The starting design is an antibody Fv modelled against a DUF2141 domain-containing protein from Putridiphycobacter roseus, where it sits on a surface made mostly of loops.

Target: MSLSFGQLKGEIATDKRPLLQPFDFEIVGSKNAILVFNITVNEKGDVVTCELDKMATTGYSTPNMVKGKNKIKAELKFVADTMYPQFHRGTVTITVQKAD

Starting design: VH: EVQLQESGPSLVKPSQTLSLTCSVTGDSIALHRSSWIRKFPGNKLEYMGYIFYDGDTYYHPSLKSRISITRDTSKNQYYLQLNSVTTEDTATYYCASRSGDVWGAGTTVTVSS VL: DIVLTQSPATLSVTPGDSVSLSCRASQSVSNKLHWYQQKSHESPRLLIKYASTLLSGIPSRFSGSGSGTDFTLSINSVETEDFGMYFCQQTYSNPFTFGGGTKLEIK

Predicted complex (target, then binder):
């Protein structure tokens, strides 16, 4: 069994819901950080809620959080399937690497 | 519209291998779980196993020694092979896609001498 | 294996009656319990997913309730097209399992 995305956790990962397109869980930002977002995905595969988990996040900064949240909302897409829950929950971990 | 259709023999002799094909139209099997389910005489349903979009398989423990589920994504088809059949394998065989919300019409297979 | 016990095995009713079909799991399946209908000479059709979510295109007279081990499918004012077999299925743990079914038939 391939668990190819340790950056995804929760029911979405337990159900092995596939990504519709590739997603890069790393971004470049102002300082190193590990950003953890709580997400909800609808039946169509769109992320409909995305909120930072401040308790699980390290190295938080507002610019890094905004960049990570915007990337998730714009680029993170899952396969649509009517057998997934209407509100499919999980977490996404984004690694921020400090620019040189 | 997603459609599934089973094909294969309706009669198989004991000890032989049962081979069935599921042809899928209207969706890609490369994106979903592809399953085989059978219904015995007396209306008992058994989930036989599946092949996942990434090629990983799961088989019911009682069948694991003699079942194989494979696919050909270029033909959008997936397959059931059940070795060493007995009369207890007589059933209607269904393919199902998209985590079980779309089923084929089913094909009845009799195992008899 | 998680055993799903459906009762009654047969339910004989007149169109217009309201009915409840039971599915009991041998251990908790959370909300991962689904209901299928199968009419004579047809393949199963998914009616309800995750205990209570009605699939698009399924009449509103169907509803589902329950969680954990006890689940109910309700049909408010049965219509002639509703007669047939009803199965519950759990997808909480492998192997996925089905109940033995309830036959809904005309009195």
């Amino acid at each position: 069994m391939s668990l190819s995305f340790g950056q995804l956790k929760g029911e979405i990962a337990t159900d092995k819901r596939p990504l519709l397109q590739p997603f890069d869980f790393e971004i470049v930002g102002s300082k190193n950080a590990i950003l953890v977002f709580n997400i909800t995905v609808n039946e169509k595969g769109d992320v409909v809620t995305c909120e930072l988990d401040k308790m699980a996040t390290t190295g938080y900064s507002t610019p890094n959080m905004v960049k990570g949240k915007n990337k998730i909302k714009a680029e993170l897409k899952f396969v649509a399937d009517t057998m997934y829950p209407q509100f499919h929950r999980g977490t996404v971990t984004i690694t921020v690497q400090k620019a040189d | 519209e997603v459609q599934l259709q089973e094909s294969g023999p309706s009669l198989v002799k004991p000890s032989q291998t049962l081979s069935l094909t599921c042809s899928v139209t209207g969706d890609s099997i490369a994106l979903h779980r592809s399953s085989w389910i059978r219904k015995f005489p007396g209306n008992k349903l058994e989930y036989m196993g599946y092949i996942f979009y990434d090629g990983d398989t799961y088989y019911h423990p009682s069948l694991k020694s003699r079942i194989s589920i494979t696919r050909d994504t270029s033909k959008n088809q997936y397959y059931l092979q059940l070795n060493s059949v007995t009369t207890e394998d007589t059933a209607t065989y269904y393919c199902a896609s998209r985590s079980g919300d779309v089923w084929g019409a089913g094909t009845t297979v009799t195992v008899s001498s | 294996d998680i055993v799903l016990t459906q009762s009654p095995a047969t339910l004989s009713v007149t169109p217009g009656d309201s009915v409840s079909l039971s599915c009991r799991a041998s251990q908790s399946v959370s909300n991962k319990l689904h209901w299928y209908q199968q009419k004579s000479h047809e393949s199963p059709r998914l009616l309800i997913k995750y205990a209570s979510t009605l699939l698009s295109g399924i009449p509103s007279r169907f509803s589902g309730s329950g969680s954990g081990t006890d689940f109910t499918l309700s049909i408010n004012s049965v219509e002639t097209e509703d007669f047939g077999m009803y199965f519950c299925q759990q997808t909480y743990s492998n192997p996925f399992t089905f109940g033995g079914g309830t036959k809904l038939e005309i009195k």

All structures and binding outcomes here come from computational prediction, not measurement. Numbering runs sequentially along each chain rather than following an antibody scheme.

Heavy CDR-H2 surrounds target K16 with F52, Y53, D54 and D56. Heavy CDR-H1 and CDR-H3 meet the target loop from V79 to P85 around D81. Light Y50 lies against the far end of that loop, while light K32 and K49 reach target D15 and E43, respectively.

## Heavy F52I

Heavy F52I, in CDR-H2, ranks worse than the starting design. The phenylalanine lies against target K16, and a branched isoleucine may be a poor substitute for that flat face. The mutant has no reliably predicted pose, however, so its contacts are unknown.

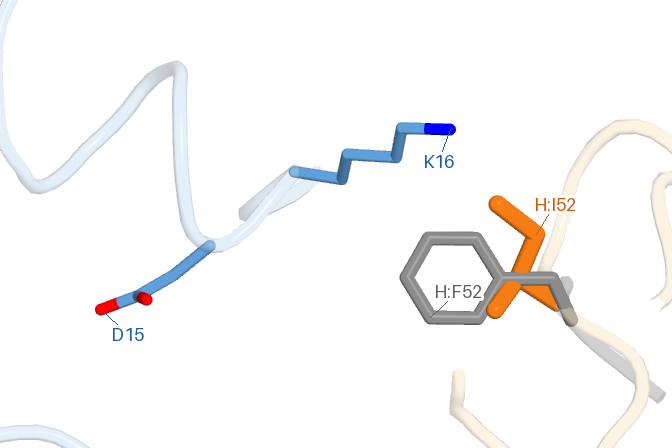
Heavy F52I beside target D15 and K16, with the old side chain gray, the new one orange and target residues blue. Only one of the repeated predictions is pictured each time, with dashes for its possible hydrogen bonds; the text counts only contacts that most of the models share.

## Heavy F52Y

With heavy F52Y, predicted binding is essentially unchanged. Tyrosine rests against target K16 as phenylalanine does, which suggests that the ring matters and the hydroxyl adds little. The starting design remains the incumbent.

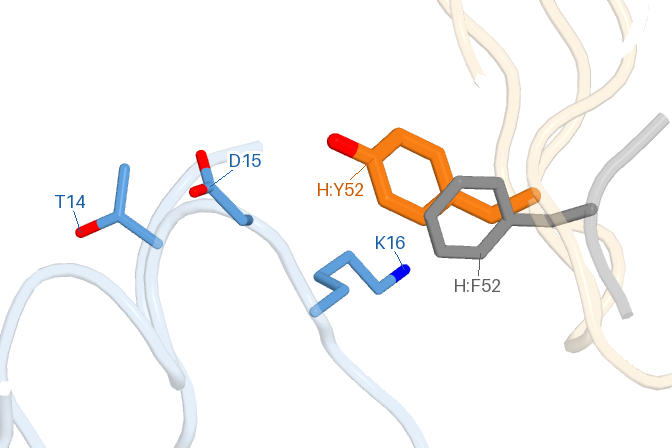
Heavy F52Y with target T14, D15 and K16.

## Heavy H32R

Heavy H32R, in CDR-H1, is predicted to boost binding. The histidine touches and hydrogen-bonds to target D81. Arginine forms a salt bridge with that carboxylate and also hydrogen-bonds to the backbone of target A80, so charge and reach probably both help. This mutant becomes the incumbent.

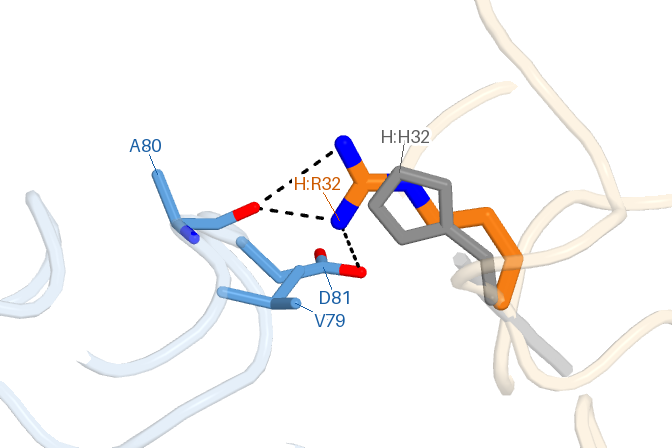
Heavy H32R with target V79, A80 and D81.

## Heavy Y53F

The CDR-H2 mutant heavy Y53F ranks level with the incumbent. Removing the hydroxyl costs a hydrogen bond to the backbone of target K16, but the ring still lies against target K16 and P18 and now touches M1 and L3 too. Light K32 also gains a salt bridge to target E11. These changes may offset one another, and the mutation is not kept.

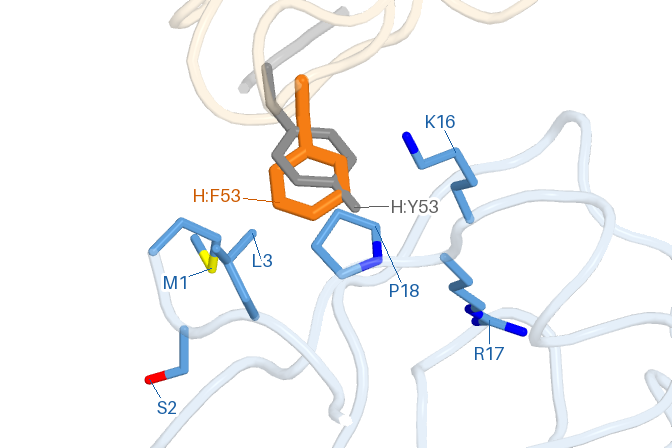
Heavy Y53F among target M1, L3, K16 and P18.

## Heavy Y53H and light K32R

Combining heavy Y53H with light K32R gives a predicted gain. The histidine preserves tyrosine's contacts with target K16 and P18, including the backbone hydrogen bond. In CDR-L1, the incumbent's lysine only grazes target D15, whereas arginine's broad guanidinium bridges both E11 and D15 on the target helix.

Elsewhere, heavy R33 gains a hydrogen bond to the backbone of target D15, and light K49 loses one to the backbone of target Y84. This mutant alone cannot divide the credit between its mutations, and both are carried forward.

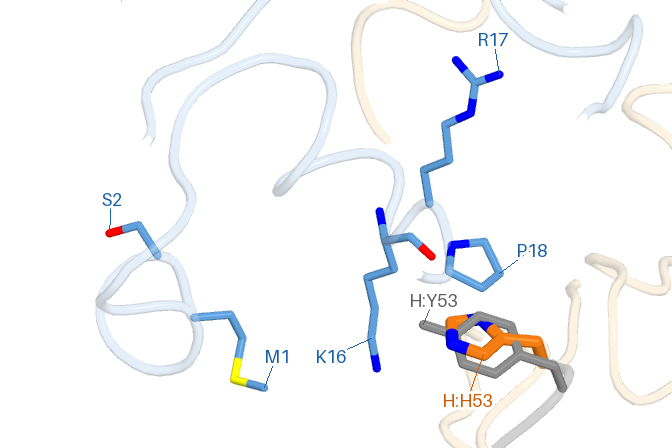
Heavy Y53H near target K16, R17 and P18.

## Heavy R32V and heavy D101Q

Predicted binding is far weaker with heavy R32V and D101Q together. Valine is short and neutral, and keeps none of arginine's contacts with target A80 and D81. In CDR-H3, glutamine retains aspartate's hydrogen bond to target T82 and adds contact with M83. Heavy R98 picks up a salt bridge to target D81, while heavy R33 loses its bond to target D15. Removing the arginine is the likelier cause, though the pair does not isolate it. Neither mutation is kept.

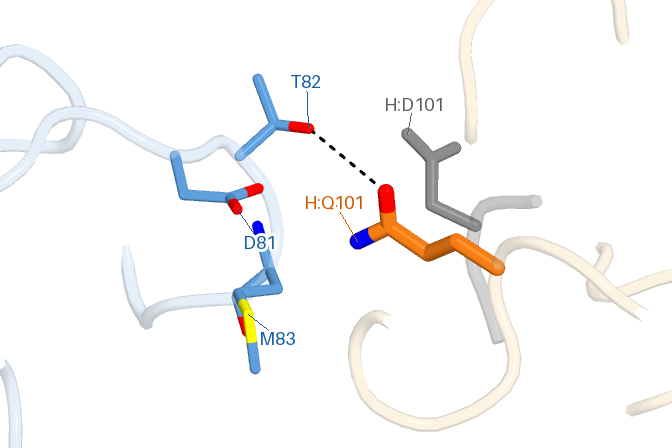
Heavy D101Q with target D81, T82 and M83.

## Light K49Y

Light K49Y, a framework mutation, is predicted to diminish binding. Lysine makes a salt bridge with target E43 and a hydrogen bond to the backbone of T82. Tyrosine hydrogen-bonds to target E43 and leans on T82, and heavy L31 loses touch with target V79. A neutral hydrogen bond seems a poor trade for the charge pair, and the lysine stays.

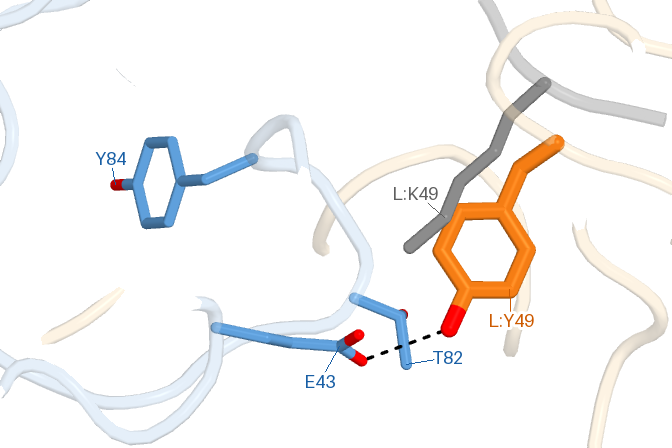
Light K49Y with target E43, T82 and Y84.

## Heavy H53Y

The reversion heavy H53Y ranks worse, so histidine is retained. Since light R32 is still present, this shows that the histidine contributes in its own right. Both rings make the same contacts with target K16 and P18, leaving the difference unexplained locally. Heavy R33 does lose its hydrogen bond to the backbone of target D15, so the smaller ring may help indirectly.

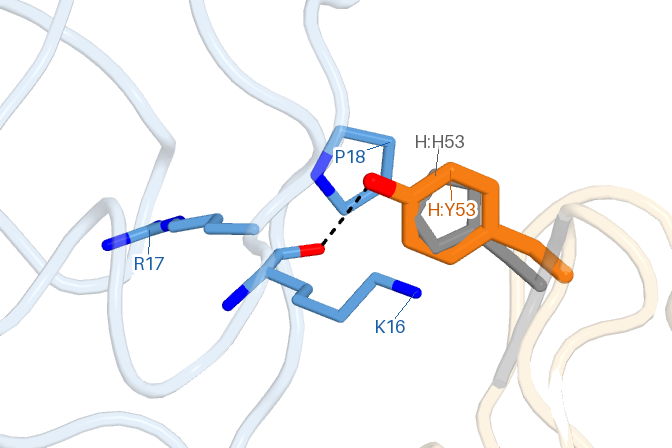
Heavy H53Y with target K16, R17 and P18.

## Heavy L31I and heavy D101G

Heavy L31I with D101G leaves the ranking about where it was, and the incumbent stands. In CDR-H1, isoleucine covers target V79 as leucine does. Glycine gives up aspartate's hydrogen bond to target T82 and makes no lasting contact. Unless the mutations compensate for each other, the aspartate contributes little, perhaps because its charge is unwelcome near target D81.

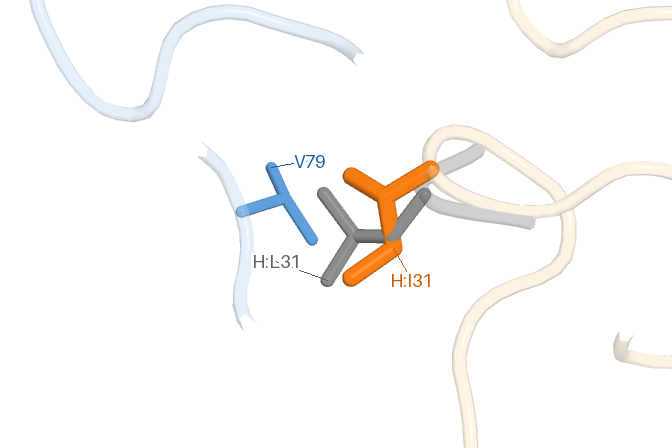
Heavy L31I beside target V79.

## Heavy D101H

The heavy D101H mutant is expected to be a stronger binder and takes over as the incumbent. Where aspartate offers only a hydrogen bond to target T82, histidine bonds to that residue's backbone and lays its ring against target T82 and M83. The added packing, with one less acid near target D81, plausibly explains the gain.

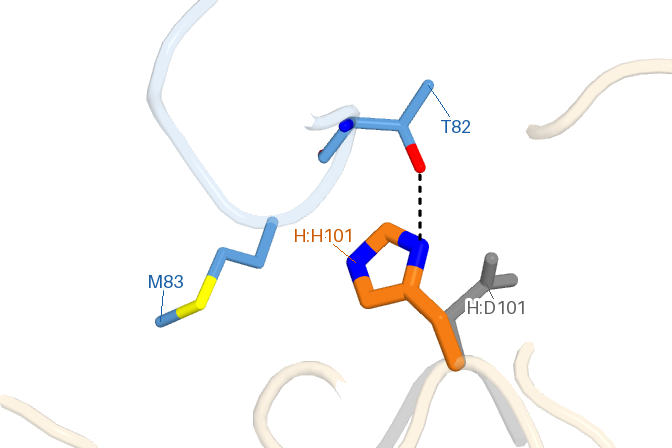
Heavy D101H with target T82 and M83.

## Heavy H101P

Heavy H101P brings a large predicted loss and is dropped. Proline still touches target M83, but it cannot donate a hydrogen bond, and the contacts with target T82 disappear. Heavy R33 and S99 also come away from target M83, suggesting that proline's constrained backbone reshapes CDR-H3 and its surroundings.

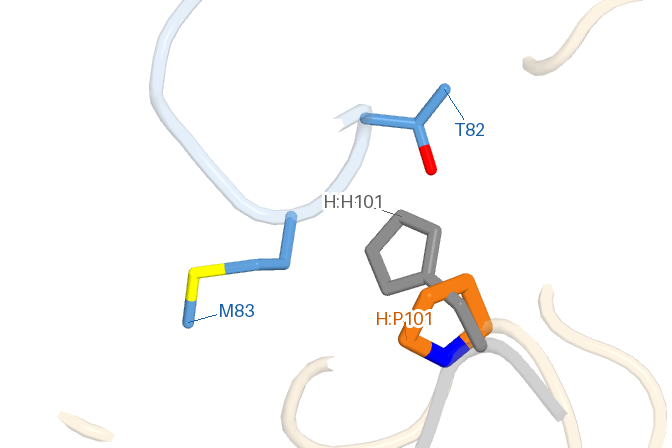
Heavy H101P with target T82 and M83.

## Heavy R98W

Heavy R98W, also in CDR-H3, ranks far worse than the incumbent. The arginine lies against target D81 and forms a salt bridge with it, while tryptophan settles on target M83 and Y84 instead. Heavy H101 loses its hold on target T82, and heavy R33 its contact with target M83. The bulky ring probably disturbs its neighbours on top of removing the charge.

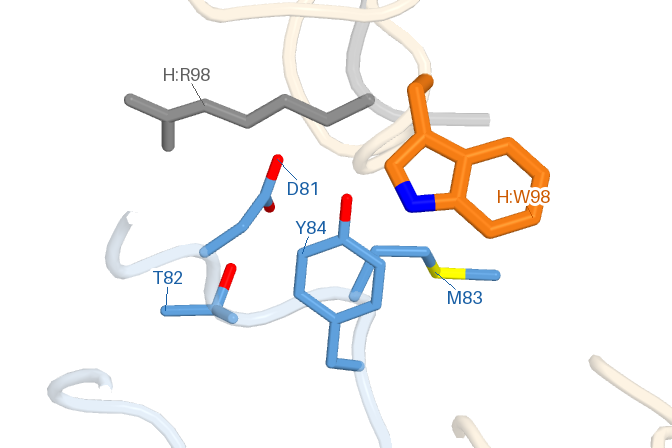
Heavy R98W along target D81 to Y84.

## Heavy R98L

With heavy R98L, predicted binding is weaker, so the arginine stays. Leucine makes no salt bridge and only brushes target D81 and M83, and heavy H101 loses its contacts with target T82 and M83. Bulk alone is therefore unlikely to be the problem here: arginine appears both to pair with the acid and to help position the loop.

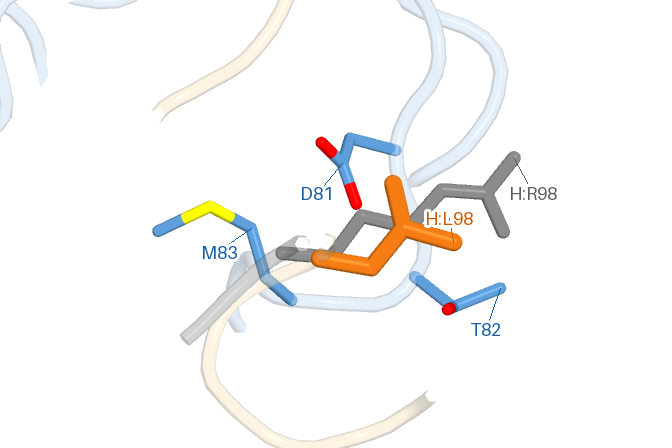
Heavy R98L with target D81, T82 and M83.

## Heavy D54L

Heavy D54L, in CDR-H2, is predicted to diminish binding sharply and is not kept. A salt bridge with target K16 gives way to hydrophobic contact with target L3, and heavy H53 loses its bond to the K16 backbone. The target lysine seems to need this acid even with heavy D56 nearby.

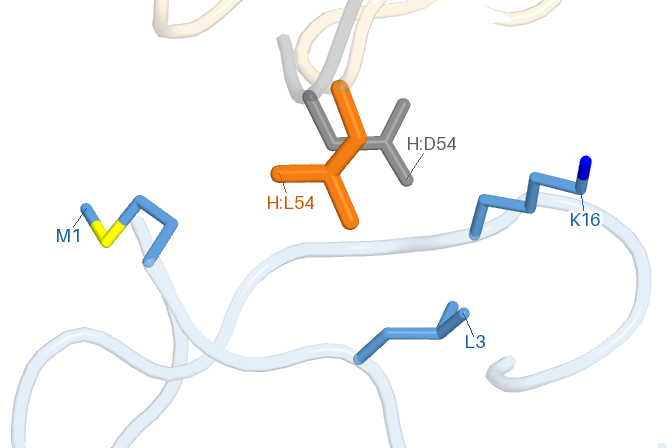
Heavy D54L with target M1, L3 and K16.

## Heavy L31F and heavy R98I

The mutant carrying heavy L31F and R98I is expected to be a weaker binder. Phenylalanine keeps leucine's contact with target V79 and extends to P18, but isoleucine forfeits the salt bridge and merely skims target D81 and M83. Heavy R33 and H101 lose their hydrogen bonds to the target backbone, and heavy S99 leaves target M83. This resembles the other heavy R98 replacements, although the effect of L31F cannot be separated out. Neither mutation is carried forward.

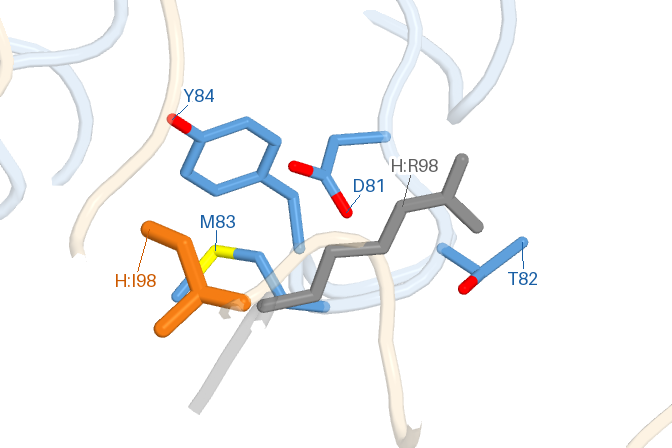
Heavy R98I along target D81 to Y84.

## What this target wants

The best design carries heavy H32R, Y53H and D101H with light K32R. It ranks far better than the start, and its interface is predicted with confidence.

Final design: VH: EVQLQESGPSLVKPSQTLSLTCSVTGDSIALRRSSWIRKFPGNKLEYMGYIFHDGDTYYHPSLKSRISITRDTSKNQYYLQLNSVTTEDTATYYCASRSGHVWGAGTTVTVSS VL: DIVLTQSPATLSVTPGDSVSLSCRASQSVSNRLHWYQQKSHESPRLLIKYASTLLSGIPSRFSGSGSGTDFTLSINSVETEDFGMYFCQQTYSNPFTFGGGTKLEIK

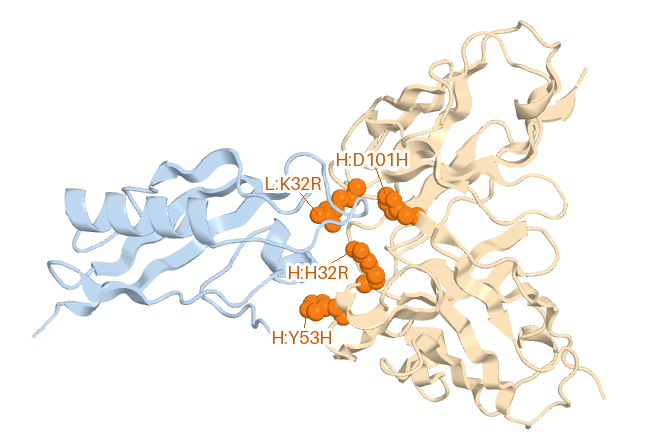
The final complex, with the target pale blue, the binder pale orange and side chains that differ from the start as orange spheres.

The predictions favor matching the target's charges. That means arginines at heavy 32 and 98 for target D81, lysine at light 49 for target E43, and aspartate at heavy 54 for target K16. Light R32, facing target E11 and D15, and heavy D56, facing target K16, fit the same pattern, though neither is tested alone.

Around these charges, the predictions favor rings that fit against the target's loops: phenylalanine or tyrosine at heavy 52, and histidines at heavy 53 and 101, which combine packing with hydrogen bonds to the backbone of target K16 and T82. Leucine at heavy 31 covers target V79, and isoleucine appears tolerable there. The predictions argue against isoleucine at heavy 52, proline at heavy 101 and, most consistently, trading a salt bridge for a hydrophobic or aromatic side chain, even one that finds new contacts.